Engineer: The target is the flagellar protein FliT from Oceanobacillus.

Target sequence: MNRIIPIYQLTESMQQLLSQDIDSHNREEVINTFQKMMEERGELLDAIAPPYTKDEDKLGKAIVHMNQDIEQKIKFIFFALKNEMKQVQQQKKSTSSYSNPYKNMQSMDGMFLDQKK

Starting nanobody sequence: QVQLVESGGGLVQPGGSLRLSCAASGFFFLLFNMNWVRQPPGKGLEWVSGISQDGDSTTYADSVEGRFTIIRDNDKKMVYLQMTSLKTEDTAVYYCAKDKVKSLLPSKDPNRFDSEGQGTQVTVSS

Structure prediction before any mutation:
Amino acid sequence: MNRIIPIYQLTESMQQLLSQDIDSHNREEVINTFQKMMEERGELLDAIAPPYTKDEDKLGKAIVHMNQDIEQKIKFIFFALKNEMKQVQQQKKSTSSYSNPYKNMQSMDGMFLDQKK
Amino acid sequence: QVQLVESGGGLVQPGGSLRLSCAASGFFFLLFNMNWVRQPPGKGLEWVSGISQDGDSTTYADSVEGRFTIIRDNDKKMVYLQMTSLKTEDTAVYYCAKDKVKSLLPSKDPNRFDSEGQGTQVTVSS
């Protein structure tokens, strides 16, 4: 039994989540779901222990490649979020207040984009 | 049980070199970004360097860029820090660390690292 298969399958689901059309209307839901999947994957990793088989190591290498795709997509999402927040701050200086809809995502910034904490 | 065992520290003169080693066990090393963090005397932890899962992406604190090189060996489950042109400001206990949230990407936030080892002392003094 390859113990990495559930982790691989979850990683595929993460890729699928990030491959949809993402804009300001669904971005918060996508990020929240992605964060939940990251936590679930962490729990799956905690449930397995060395030694690992050659088949498990091989599947792990496949996951590393999938993570590179995920990284690229999530960097783009945070870039778009950063630009939207910049526009909100400019509007706030000249018009009425606008709430930051992404404030609960700061922990993901620390994980993916070299942001200040 | 996660174990990170650091070695290779010592007493060196300014301008000297050291290579730190970290042996990792108890977790699926390949799937974690790895980092070096340090604790200078009387100060909190500060991030030094990070390396991606495949070893192709490396990042460095401004204070060490150009002088330090992070390397990983996934077959041996080792992380290294090659330090050159050492300064008195580099004096610290150095820890190998993995991300607490099992991150796929490097993080500069020292609060996100599990520094499970005892560290290795680097002292740079004339």

All structures and outcomes here are computed predictions, and none is supported by experiment.

How does Ser103Thr/Leu104Asp/Leu105Asp in the binder compare with the start?

Analyst: It is a large predicted loss. Leu104 originally lies against target Arg41 and Asn67, and Leu105 against Glu71 and Phe112, while Ser103 only grazes Met38. The variant has no reliable pose. Two aspartates probably cost nonpolar contact, and one may repel Glu71, but the three changes cannot be separated.

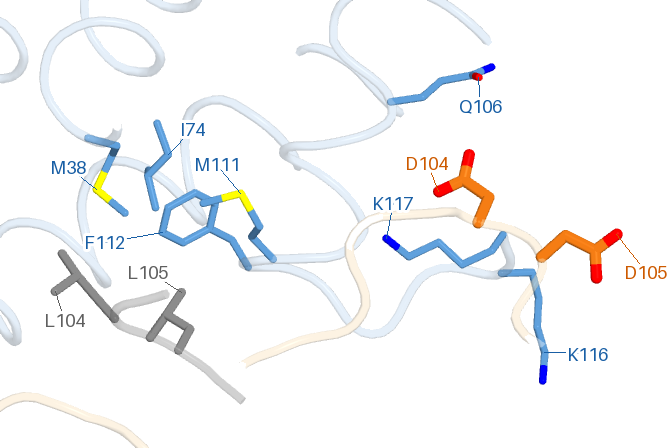
Leu104Asp/Leu105Asp is overlaid on the earlier pose near target Met38, Ile74 and Phe112, with old side chains gray, new ones orange and target residues blue. Dashes in these pictures mark polar contacts in a single prediction; the description keeps to bonds found in a majority of the models.

Engineer: What about Gln53Ala/Lys102Pro/Pro106Leu?

Analyst: That scores far below the start. Gln53 hydrogen-bonds to target Asn67, Lys102 forms a salt bridge with target Asp46, and Pro106 brushes target Met111. Alanine and proline cannot supply those polar side-chain interactions, and moving a proline may reshape the loop. Either could explain why the variant cannot be placed with confidence.

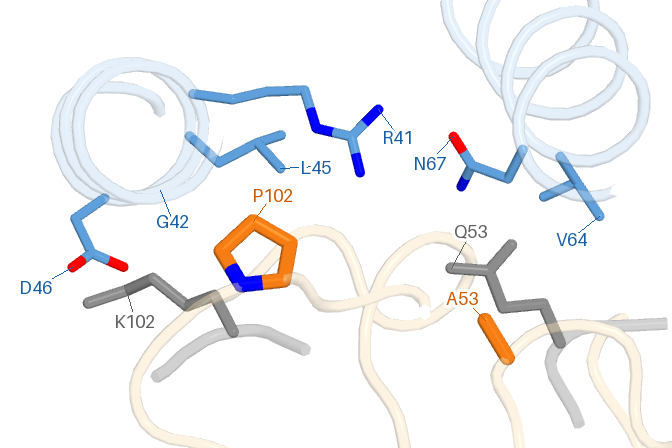
Lys102Pro and Gln53Ala are shown with target Gly42, Asp46, Val64 and Asn67.

Engineer: And Gln53Lys/Val101Ile/Leu105Val?

Analyst: It is expected to be a much weaker binder than the start. No dependable pose emerges. Lysine may be a poor partner for target Asn67, and valine may be too short to reach target Glu71 and Phe112 as Leu105 does. Val101 has no consistent contact to lose.

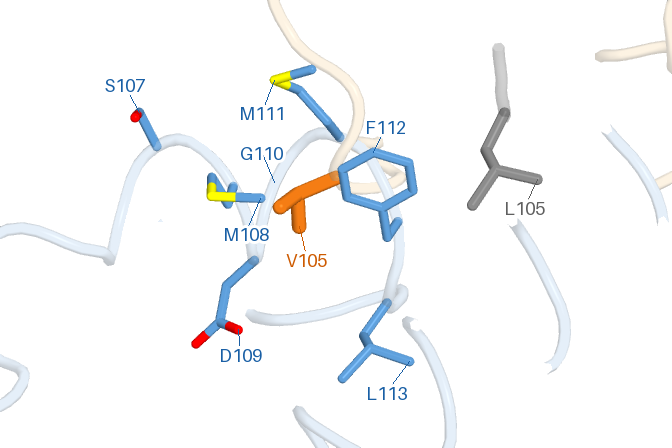
Leu105Val is superimposed on the earlier pose beside target Gly110, Met111 and Phe112.

Engineer: How does Gln53Thr/Lys102His/Leu105Phe fare?

Analyst: It ranks better and becomes the working design. In a shifted pose, Thr53 keeps the hydrogen bond to target Asn67. His102 gives up the salt bridge with target Asp46 and rests against Gly42 and Leu45. Phe105 stays on target Glu71 and trades Phe112 for Ile74 and Lys75. A ring plausibly suits the nonpolar parts of those helix side chains, though no single change can take the credit. The shift also leaves binder Asp54 near the like charge of Glu71.

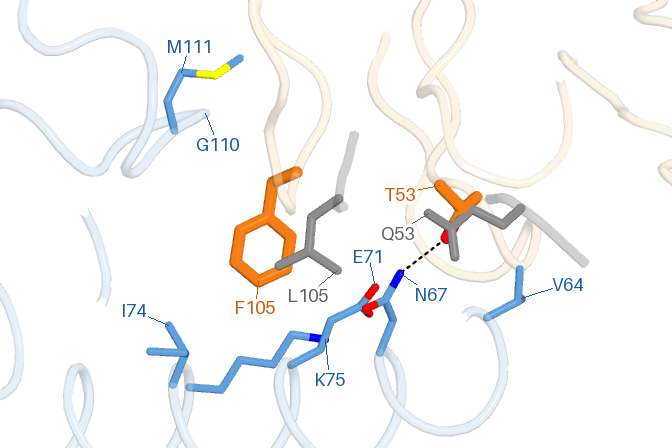
Leu105Phe and Gln53Thr appear with target Asn67, Glu71, Ile74 and Lys75.

Engineer: What does Arg112Tyr do on that background?

Analyst: Predicted binding is far weaker. Arg112 has no stable target contact, and tyrosine only skims target Ser107. The pose moves, with binder Phe28 leaving target Glu56 while other contacts form, including binder Leu30 with target Val64. The contacts do not explain so large a loss.

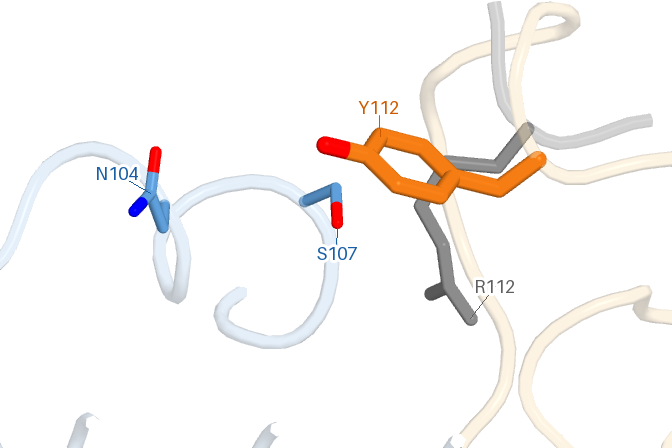
Arg112Tyr is shown near target Asn104 and Ser107, with the old binder fitted to the new pose.

Engineer: What happens with His102Tyr/Arg112Ala?

Analyst: The variant ranks far worse than the working design. Tyr102 keeps target Gly42 but exchanges Leu45 for Met38 as the pose shifts. Ala112, like the arginine, makes no lasting contact. The larger ring may fit poorly, but replacing Arg112 is costly alone, so position 102 need not be the cause.

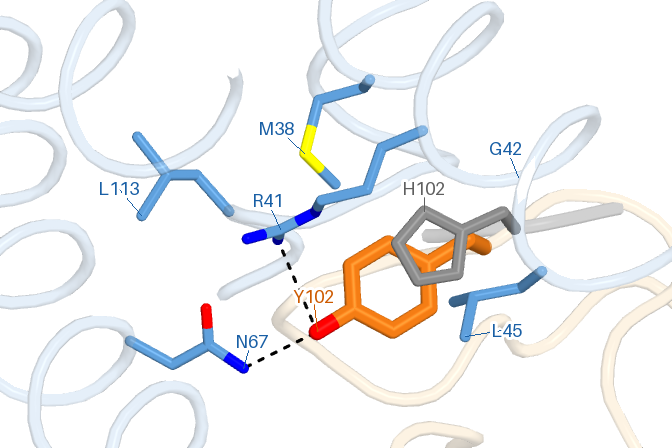
His102Tyr is drawn with target Met38, Gly42 and Leu45.

Engineer: How about Asp56Gly/Ser57Thr?

Analyst: That is a predicted gain, and both changes carry forward. Ser57 only brushes target Glu71 and Lys75, whereas Thr57 hydrogen-bonds to both and leans on Lys75. Gly56 gives up the aspartate's hydrogen bond to target Gln68. Threonine's methyl group may help seat its hydroxyl, while glycine may relax the turn and removes a negative charge near Glu71. Either change could be responsible.

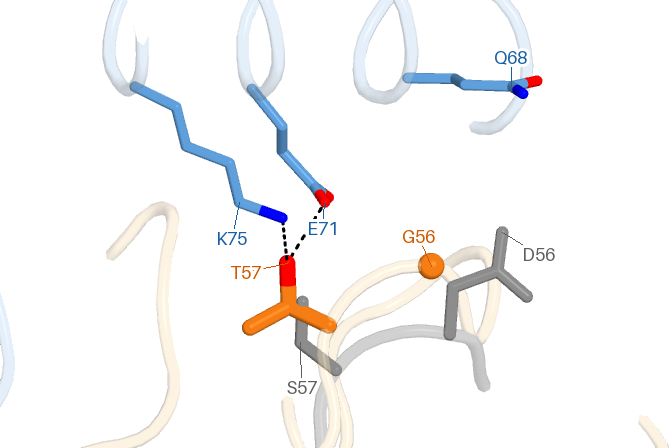
Asp56Gly/Ser57Thr is shown beside target Gln68, Glu71 and Lys75.

Engineer: What comes of Thr57Tyr/Ser103Leu/Leu104Trp?

Analyst: It scores far below the working design. Tyr57 still touches target Lys75 but loses threonine's hydrogen bonds. In the working design, Leu104 sits among target Phe34, Ile70, Glu71 and Ile74; Trp104 has only a backbone hydrogen bond to Glu71. The pose shifts, and Leu103 takes over much of that patch, where serine had only faint contacts elsewhere. Tryptophan may be too bulky for the site, and filling it from the neighboring position apparently does not offset the losses.

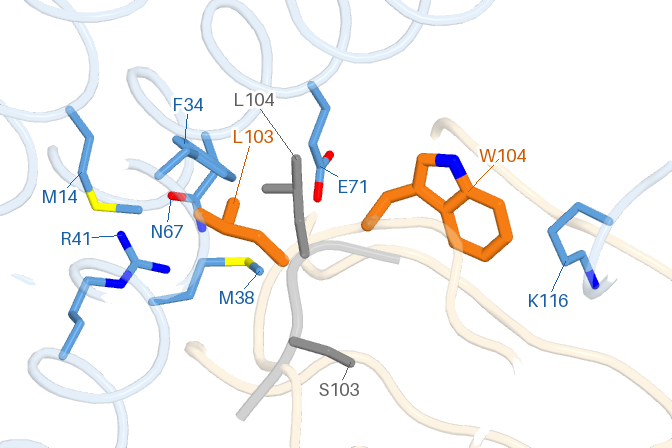
Ser103Leu/Leu104Trp appears with target Phe34, Met38, Asn67 and Glu71.

Engineer: And Phe27Ile/Leu30Asn/Phe32Met?

Analyst: A large predicted loss follows. The binder adopts a different pose, where Ile27 meets target Tyr52, Asp57 and Gly60, although Phe27 hardly touched the target. Asn30 contacts target Val64 in place of Gly60 and Lys61, and Met32 loses the ring's contact with target Leu45. The original residues may together shape this loop, but their separate roles are unresolved.

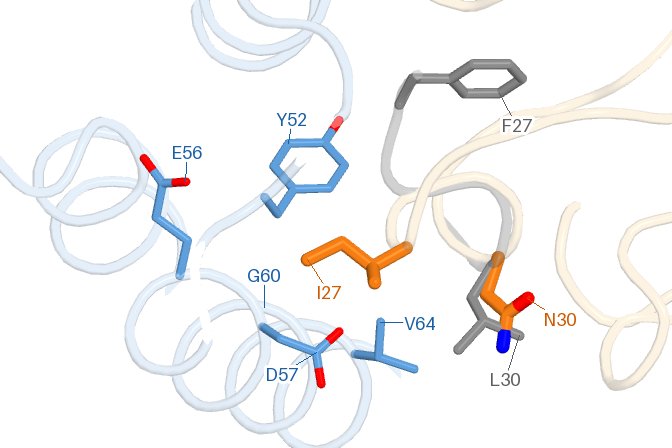
Phe27Ile/Leu30Asn is shown near target Tyr52, Asp57, Gly60 and Val64, with the old binder overlaid on the new pose.

Engineer: Where does Phe28Met/Gly56Trp rank?

Analyst: Far worse than the working design. Phe28 spans target Ile4, Leu45, Tyr52, Glu56 and Gly60. Met28 retains only Ile4 and Tyr52, including the backbone hydrogen bond to Tyr52, and Trp56 just grazes target Gln68. As the pose shifts, binder Ser52 loses its hydrogen bond to target Glu71. A flexible methionine probably fills the site less well than a ring, though losing glycine could also matter.

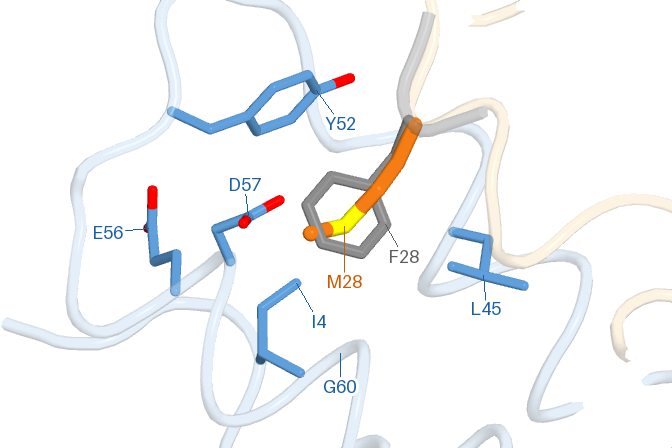
Phe28Met is drawn among target Ile4, Leu45, Tyr52, Glu56 and Gly60.

Engineer: What is the result for Val101Tyr/Ser103Tyr?

Analyst: It is expected to bind much more weakly. Position 101 has no consistent contact before or after, and position 103 stays in only faint contact around target Met38. Binder Leu104 even adds a contact with Met38, so the contacts leave this result unexplained.

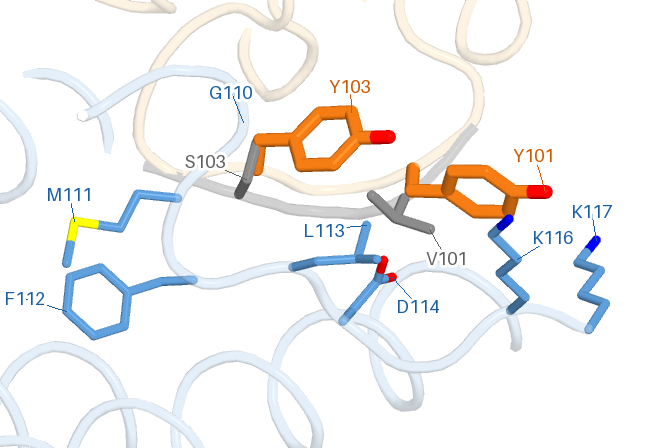
Val101Tyr/Ser103Tyr appears beside target Gly110, Met111 and Leu113.

Engineer: How does Ser52Thr/Phe105Tyr/Asp109Thr compare?

Analyst: Predicted binding is much weaker. Thr52 loses serine's hydrogen bond to target Glu71. In a shifted pose, Tyr105 leaves target Glu71, Ile74, Lys75 and Met111 for Phe78. Binder position 109 has no regular contact in either form. The added hydroxyl may be hard to accommodate where Phe105 sits, but that change is not isolated.

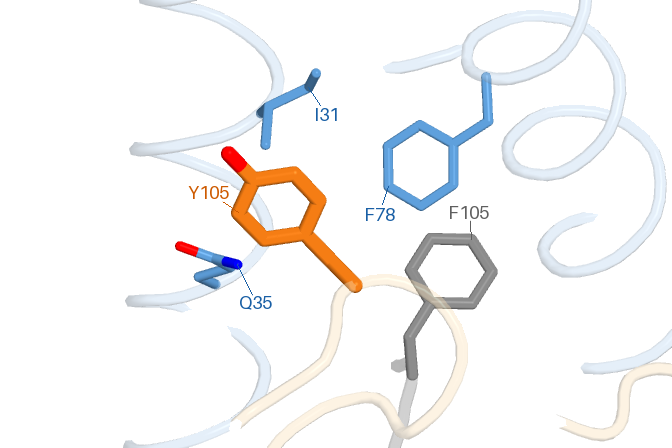
Phe105Tyr is shown with target Ile31, Gln35 and Phe78, with the old binder placed on the new pose.

Engineer: What about Asp54Ser?

Analyst: It scores above the working design and is kept. Asp54 rests on target Gln68 with its negative charge close to Glu71. Ser54 preserves the Gln68 contact and hydrogen-bonds to Glu71, so the likely benefit is replacing a repulsion with an attraction. Binder Leu30 also picks up target Val64, and binder Lys77 forms a salt bridge with target Asp57.

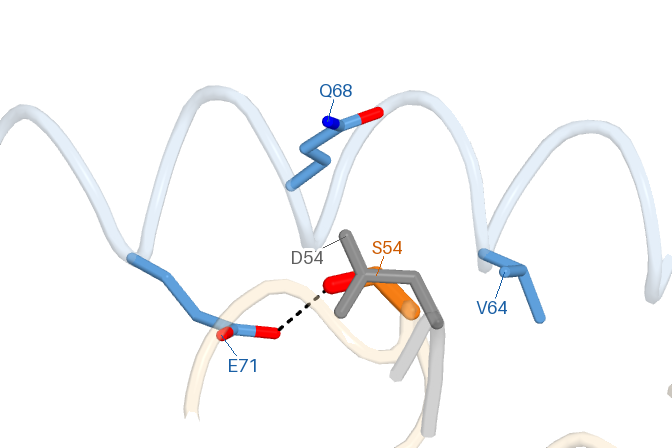
Asp54Ser is drawn with target Val64, Gln68 and Glu71.

Engineer: And Lys108Pro?

Analyst: It ranks about level, so the working design keeps lysine. Lys108 touches target Asp109 and makes a backbone hydrogen bond with it, while proline has no persistent contact. Binder Leu104 also loses its backbone bond to target Met111, and Phe105 swaps target Met108 for Phe112. These particular contacts with the target's loop seem to contribute little, or to be replaceable.

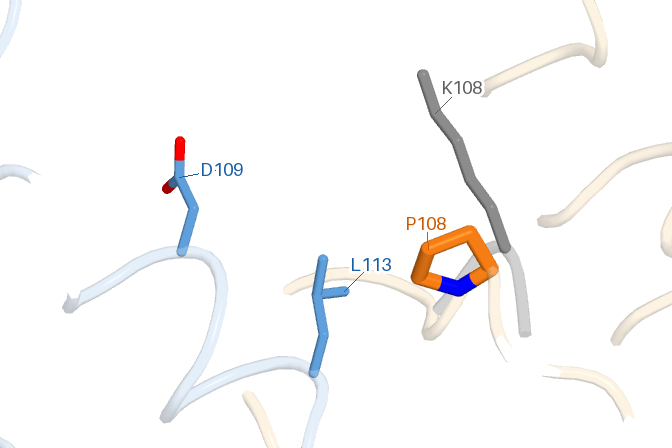
Lys108Pro appears next to target Asp109 and Leu113.

Engineer: What does Leu30Ser do?

Analyst: Predicted binding is essentially unchanged, and leucine stays. Leu30 lies across target Asp57, Gly60, Lys61 and Val64, whereas serine scarcely reaches Val64. The salt bridge from binder Lys77 disappears, as does the backbone bond between Phe105 and target Gly110. Leu30 apparently matters less than its contacts suggest.

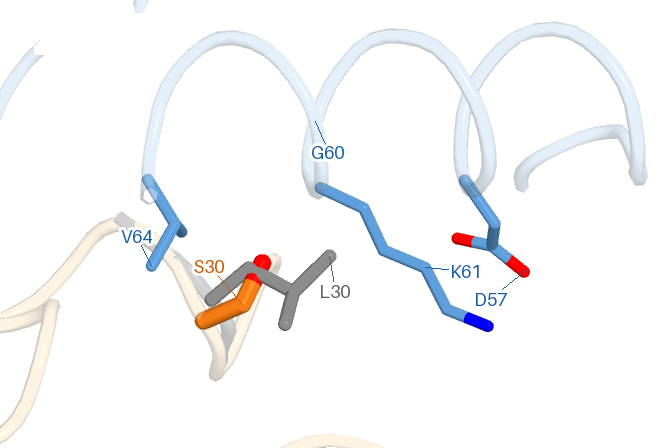
Leu30Ser is shown against target Asp57, Gly60, Lys61 and Val64.

Engineer: How does Gly26Ile/Leu104Arg/Arg112His fare?

Analyst: It scores far below the working design. No trustworthy pose is found. Arg104 would bring a charge into the nonpolar patch of target Phe34, Ile70 and Ile74, a plausible cause. However, Arg112 now touches target Asp114 and is already sensitive to replacement. Gly26, which only skims target Pro50, may also matter for backbone shape.

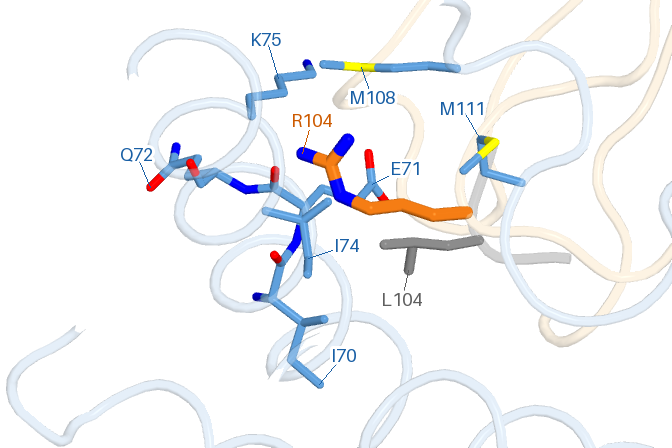
Leu104Arg is overlaid on the earlier pose near target Ile70, Glu71, Ile74 and Met111.

Engineer: Which design is best overall?

Analyst: The one carrying Gln53Thr/Asp54Ser/Asp56Gly/Ser57Thr/Lys102His/Leu105Phe. It ranks far better than the start, and its interface is predicted with confidence.

Final sequence: QVQLVESGGGLVQPGGSLRLSCAASGFFFLLFNMNWVRQPPGKGLEWVSGISTSGGTTTYADSVEGRFTIIRDNDKKMVYLQMTSLKTEDTAVYYCAKDKVHSLFPSKDPNRFDSEGQGTQVTVSS

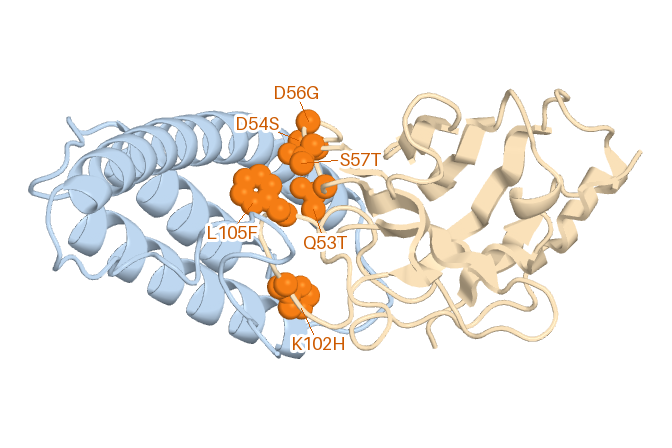
The whole final complex shows the target in pale blue and the binder in pale orange, with side chains that differ from the start as orange spheres.

Engineer: What does this target want from a binder?

Analyst: The predictions favor small, uncharged residues facing the target helix from Asn67 to Lys75. Binder Ser52, Ser54 and Thr57 hydrogen-bond to Glu71, Thr53 to Asn67, and Thr57 and the Gly56 backbone to Lys75. The clearest evidence is for serine over aspartate at 54, the only gain from a single change.

They also favor nonpolar anchors: Phe28 by target Ile4 and Tyr52, Leu104 against target Phe34, Ile70 and Ile74, and Phe105 along Ile74 and Lys75. His102 touches target Gly42 and Leu45 and, in the final design, hydrogen-bonds to Asp46. Support for these comes from combined changes, so it is less certain. Binder Leu31 contacts target Leu45 and Ile63 but is never varied, while serine at 30 and proline at 108 are tolerated.

The predictions argue against a negative charge beside target Glu71 and against replacing binder Arg112, whose role is unexplained. With the same caution about combined changes, they disfavor charge at binder positions 104 and 105, tryptophan at 104, tyrosine at 105, and larger side chains at 101 and 103.